The target was ribose-5-phosphate isomerase from Aerococcaceae.

Target sequence: MKLIDVTNSHSDLVTRQLENTDSHSVRVYSVGPCTVIYTIANTHQNIIIINKTRPVRQREIDFVLGKLLPDTNVDELETIKGDNFIQFELKN

Starting nanobody, numbered sequentially along the chain: QLQLVESGGGLVQAGGSMRLSCAASGTGIIYYMGWHRQAPGKQRELVARISLSTTYYDDSVKGRFTISRDNTKNTVYLQMNSLKVEDTAVYYCAANVIGDEGGEDFPQDYWGQGTQVTVSS

The predicted pose of the binder on its target:
């Protein structure tokens, strides 16, 4: 698996999130069939992993978190799980 | 499409407490939920906002208001304590939605219809 930066292909999403939230960085990645939205604000970091057709698999979660939050224990994360996405938040 | 339904407003005496609720239904990946208020003759202003668990408060409500979110129900709450006459306003629930669960990239803000909060002296 590779984390491919595709932020430039999602400029409308990036611009709107930067305008509509307190985020100062929004990056978008491709990881196989998944889209990853990584948002950094002063008070938190947020990671959304989306698969259009199936639940996100644990190995995809482990890969993304290992790349983007390498020094973070999963127990430090707030998590919301949907049918076709999972969302993580690290405070501070 | 996301729909927001507020409840819990009404009349309360100064120094009192009130709890607002907002339930989100429909489709969408919600980045944050929050509350804005609009007093007569004033612009709508952000009161409090919560992402998954990280909160923000306007300085005028810090220490008196608490926002919380039940992420299993996509519901946000605003506990308002030590209410003042200047807290009188229509309170609007808001949600920032990045896309639907199918991964569509169209960020959009959704708004509730508003609930009146009146604080009498």

All structures and changes in binding described here were predictions, not measurements.

The first design applied Ser51→Gly/Asn96→Pro to the starting nanobody, the initial template, and predicted binding was greatly reduced. Ser51 in CDR2 had hydrogen-bonded to target Glu89, and Asn96 in CDR3 to target Gln17. Neither replacement has a side chain able to do so, but the variant could not be placed reliably on the target, and neither edit could be singled out. Both were dropped.

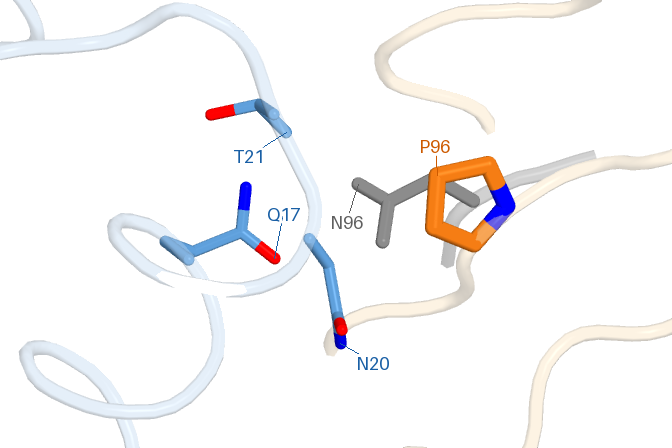
Asn96→Pro laid onto the template's pose, with the old side chain gray, the new one orange, and target Gln17, Asn20 and Thr21 blue. These views use one predicted model apiece and draw its polar contacts as dashes; the discussion ignores those that don't recur across predictions.

Asp105→Tyr in CDR3 was predicted to be beneficial. The aspartate had only grazed target His10 and Leu13, whereas the tyrosine lay against target Thr35, Ile50 and Lys52. Its ring probably covered nonpolar surface that suited a short, charged side chain poorly. Binder Gly103 also gained a backbone hydrogen bond to target Lys52. This design became the template.

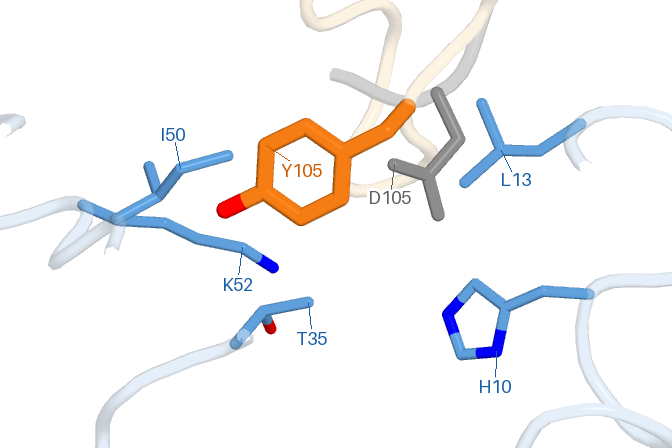
Asp105→Tyr with target His10, Leu13, Thr35, Ile50 and Lys52.

With Glu101→Arg/Pro107→Leu, both in CDR3, predicted binding improved. Glu101 had lacked a stable partner, while arginine formed a salt bridge with Asp12 on the target's helix. Position 107 shifted along that helix from Leu13 and Arg16 to Arg16 and Gln17, and binder Tyr31 also met Gln17. The charge pairing, the new packing or both may have contributed, and both edits were kept.

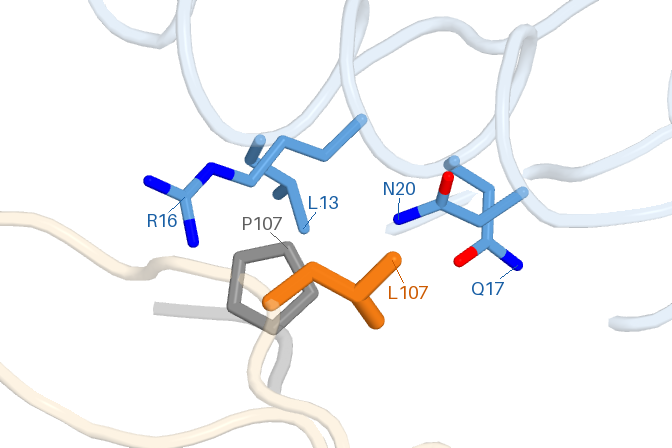
Pro107→Leu beside target Leu13, Arg16, Gln17 and Asn20.

The CDR3 pair Gly103→Gln/Phe106→Val was expected to help and was carried forward. Neither new residue did much directly: position 103 lost a light contact with target Lys52, and Val106 only brushed target Leu13. Elsewhere, binder Gly102 and Tyr105 gained backbone hydrogen bonds to target Lys52 and His10, respectively, and binder Asp109 formed a salt bridge with target Arg16. The loop may have settled into a better-fitting shape.

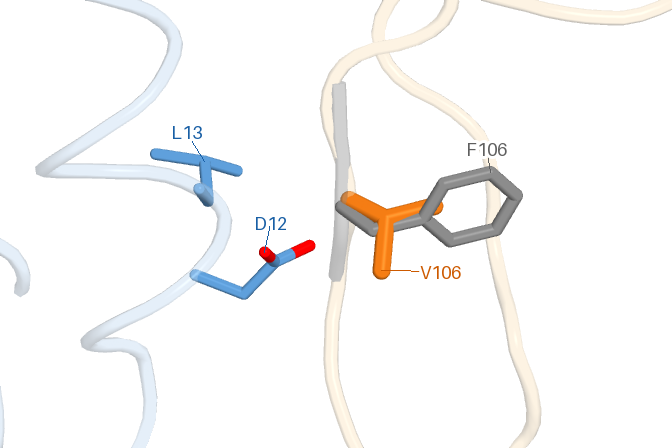
Phe106→Val near target Asp12 and Leu13.

Leu52→His/Tyr105→Thr was predicted to be strongly deleterious, and the template was retained. Leu52 in CDR2 had nestled against the target's strands at Glu78, Thr79, Ile80, Gln87, Phe88 and Glu89, while Tyr105 had covered the patch around target Ile50. Disturbing both areas plausibly removed much of the nonpolar packing, although no dependable model of the complex emerged to show it.

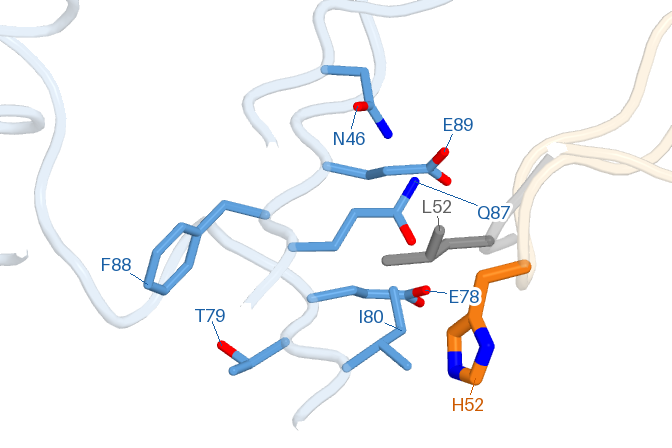
Leu52→His with target residues including Glu78, Ile80, Phe88 and Glu89.

Tyr31→Ser in CDR1 left predicted binding essentially unchanged. The tyrosine had contacted target Gln17, Thr39 and Asn46 and hydrogen-bonded to target His44. Serine bonded to Gln17 instead, while binder Tyr32 switched its hydrogen bond from target Asp22 to His44, perhaps compensating for the missing ring. The edit was not adopted.

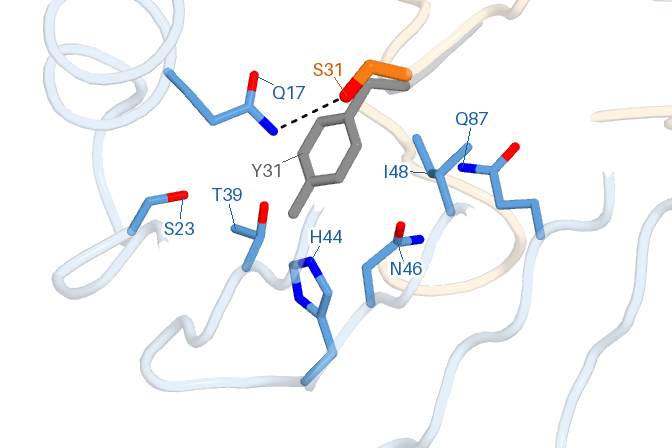
Tyr31→Ser amid target Gln17, Thr39, His44 and Asn46.

On its own, Leu52→His sharply reduced predicted binding and was discarded. Histidine still reached target Ile80 and Glu89 but lost the rest of leucine's packing and the backbone hydrogen bond to Glu89. Binder Ser53 also came away from target Glu78. A flat, polar ring apparently could not replace a branched aliphatic side chain here, even with Tyr105 intact.

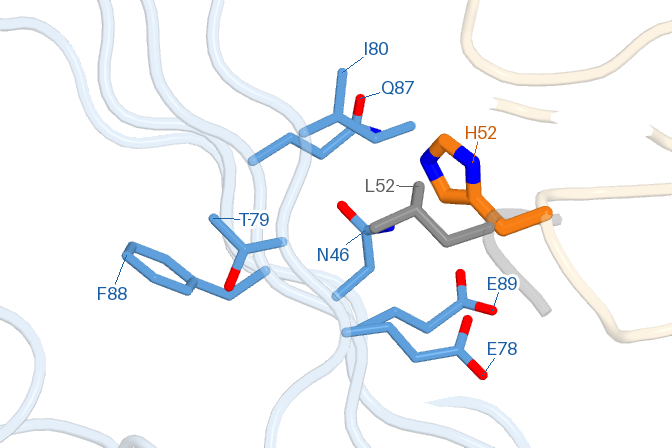
Leu52→His against target Glu78, Thr79, Ile80, Gln87, Phe88 and Glu89.

Tyr31→Phe was predicted to be neutral. The ring stayed against target Gln17, Thr39 and Asn46, but without a hydroxyl it no longer hydrogen-bonded to target His44. Binder Tyr32 again took up that partner, suggesting that the Tyr31 hydroxyl was dispensable. The template kept its tyrosine.

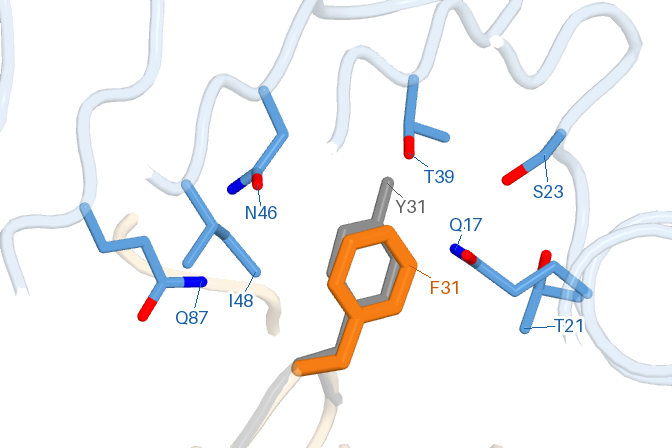
Tyr31→Phe with nearby target residues, including Gln17, Thr39 and Asn46.

The reversion Leu107→Pro was expected to hurt. Proline returned to target Leu13 and Arg16, giving up leucine's contact with target Gln17 and its backbone hydrogen bond to Arg16. Binder Tyr32 and Arg49 also lost their links to target Asp22. Proline's constrained backbone, which lacks an amide hydrogen, may fit this helix less well. This single edit supported a contribution from Leu107 itself, which stayed.

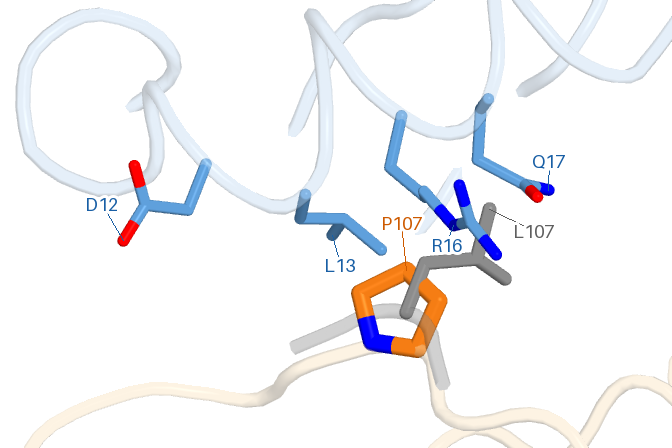
Leu107→Pro alongside target Asp12, Leu13, Arg16 and Gln17.

Predicted binding was reduced by Ile30→Asp/Glu104→Arg, in CDR1 and CDR3. Position 30 only skimmed target Gln87 before and after, while Arg104 kept the contact with target His10 and added a salt bridge to target Asp12. Binder Tyr31 shifted away from target His44 and Asn46. The contacts did not clearly explain the result, but a new salt bridge evidently did not guarantee a better design. Neither edit was kept.

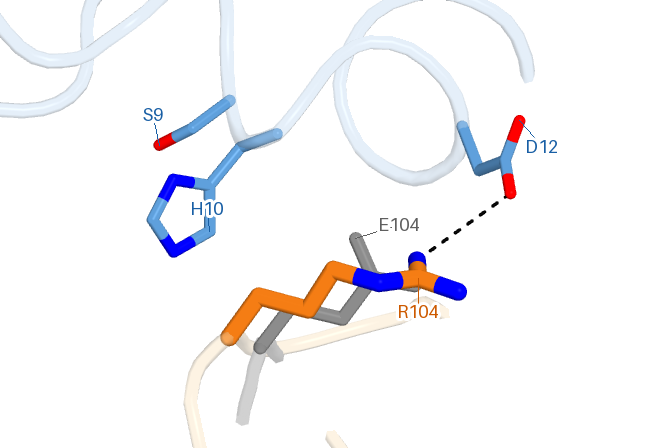
Glu104→Arg near target Ser9, His10 and Asp12.

For Leu52→Ser/Tyr105→Asp, predicted binding was severely reduced, and the design was set aside. The edits put small polar side chains where leucine had covered the target's strands and tyrosine had rested on target His10, Thr35, Ile50 and Lys52. Lost packing was a likely cause, though the bound arrangement was too uncertain to inspect.

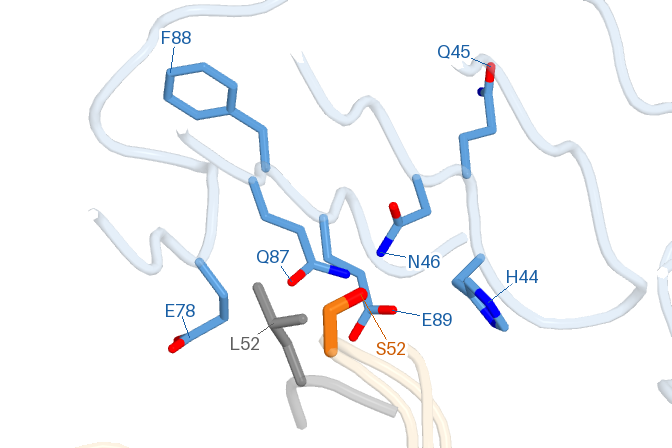
Leu52→Ser laid onto the template's pose, near target Glu78, Gln87, Phe88 and Glu89.

Leu52→Tyr was expected to hurt considerably. Tyrosine touched target Glu78, Ile80 and Glu89 but lost Thr79, Gln87 and Phe88, along with the backbone hydrogen bond to Glu89. Taken with the histidine and serine designs, this suggested that the site depended on leucine's shape and nonpolar character, which extra bulk could not supply. Leu52 remained.

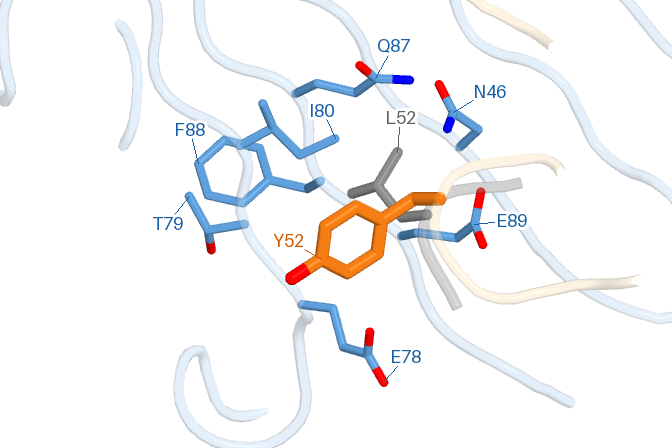
Leu52→Tyr facing target Glu78, Thr79, Ile80, Gln87, Phe88 and Glu89.

Gly99→Val in CDR3 improved predicted binding and entered the template. Neither residue made lasting contact with the target, and the salt bridges from binder Arg49 to target Asp22 and from binder Asp109 to target Arg16 disappeared. The contacts therefore did not account for the gain. One possibility is that valine, being less flexible than glycine, steadied the loop.

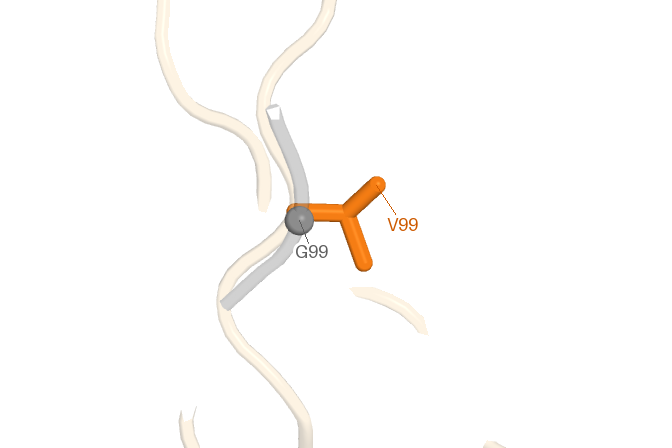
Gly99→Val, with no target residue close enough to be drawn.

Tyr31→Thr was predicted to be roughly neutral and was not taken forward. Threonine gave up the contacts with target Thr39, His44 and Asn46, making only glancing ones with target Gln17, Ile48 and Gln87. As with serine and phenylalanine, binder Tyr32 picked up a hydrogen bond to His44, which may have cushioned the loss.

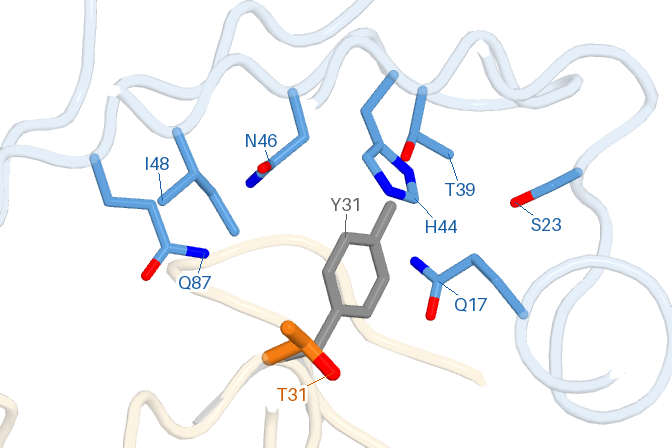
Tyr31→Thr among target Gln17, Thr39, His44, Asn46, Ile48 and Gln87.

The CDR1 pair Tyr31→Arg/Tyr32→Asn was predicted to be deleterious. Arg31 leaned on target Gln17 in place of Thr39, His44 and Asn46. Asn32 found no consistent partner, whereas Tyr32 had lain against target Thr21 and His44 and hydrogen-bonded to target Asp22. Removing both tyrosines may have prevented the earlier compensation, although a cost from arginine itself could not be excluded. Both edits were rejected.

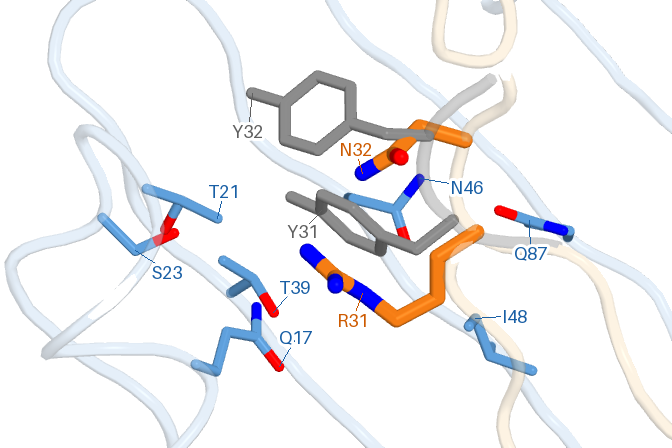
Tyr31→Arg/Tyr32→Asn with target Gln17, Thr21, Thr39 and Asn46.

Ile29→Asp in CDR1 greatly reduced predicted binding. Isoleucine had sat on a hydrophobic strand patch formed by target Ile48, Ile50 and Phe85, of which aspartate reached only Phe85. Burying a carboxylate on such a surface is generally costly, which probably added to the lost packing. Binder Tyr31 and Tyr32 also lost their hydrogen bonds to target His44 and Asp22. The template kept Ile29.

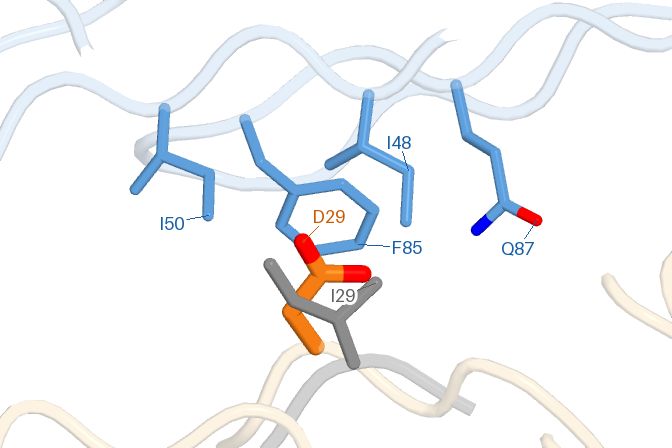
Ile29→Asp beside target Ile48, Ile50, Phe85 and Gln87.

After Ile98→Phe in CDR3, predicted binding was about the same. The ring kept isoleucine's contact with target Ile37 and extended to target Leu13, Gln17 and Ile48. However, binder Leu52 lost its packing against target Phe88, as did binder Tyr105 against target His10, so gains and losses may have cancelled. The edit was left out.

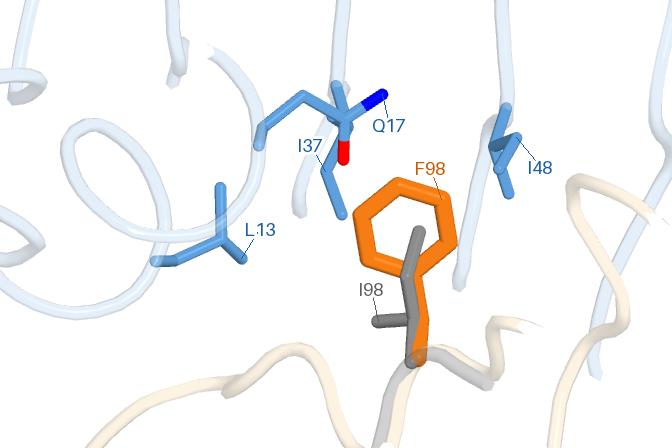
Ile98→Phe with target Leu13, Gln17, Ile37 and Ile48.

Tyr31→His/Gly102→Asp was predicted to be highly deleterious and was not kept. His31 traded tyrosine's contacts for packing and a hydrogen bond with target Gln17, while Asp102 in CDR3 preserved the backbone hydrogen bond to target Lys52. These changes did not explain so large a drop. The earlier tolerance at position 31 hinted that the loop needed Gly102, but neither edit was tested alone.

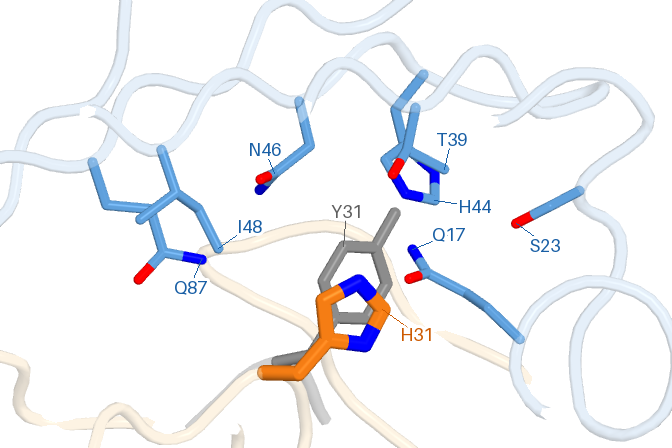
Tyr31→His near target Gln17, Thr39, His44 and Asn46.

The best design overall was the template carrying Gly99→Val/Glu101→Arg/Gly103→Gln/Asp105→Tyr/Phe106→Val/Pro107→Leu, all in CDR3. Its predicted binding was greatly improved over the start, and its interface was modelled with confidence.

Its sequence: QLQLVESGGGLVQAGGSMRLSCAASGTGIIYYMGWHRQAPGKQRELVARISLSTTYYDDSVKGRFTISRDNTKNTVYLQMNSLKVEDTAVYYCAANVIVDRGQEYVLQDYWGQGTQVTVSS

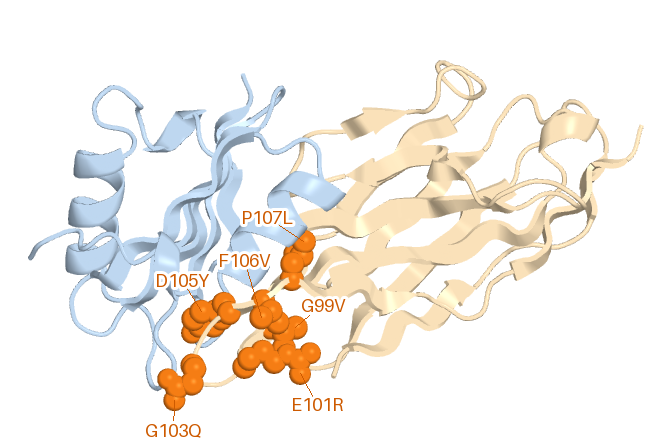
The whole final complex, with the target pale blue, the binder pale orange and the side chains that differ from the start as orange spheres.

Overall, the predictions favored aliphatic side chains on the target's strands: binder Leu52 against the surface around Ile80 and Phe88, and binder Ile29 against Ile48, Ile50 and Phe85. Binder residues Ser51 through Thr54 also hydrogen-bonded to target Glu89. In CDR3, the predictions favored an aromatic Tyr105 over target Thr35, Ile50 and Lys52, leucine at 107 against the target's helix, and valine over glycine at 99. Binder Asp100 and Gly102 engaged target Lys52 through a salt bridge and a backbone hydrogen bond. Position 31 accepted serine, threonine or phenylalanine with Tyr32 present, and position 98 accepted either isoleucine or phenylalanine.

The edits to avoid, by these predictions, were histidine or tyrosine at binder position 52, aspartate at 29 and proline at 107. Small polar residues at 105, replacement of both Tyr31 and Tyr32, aspartate at 30 or 102, and loss of Ser51 and Asn96 were also disfavored, though only in paired edits whose separate effects remained unknown.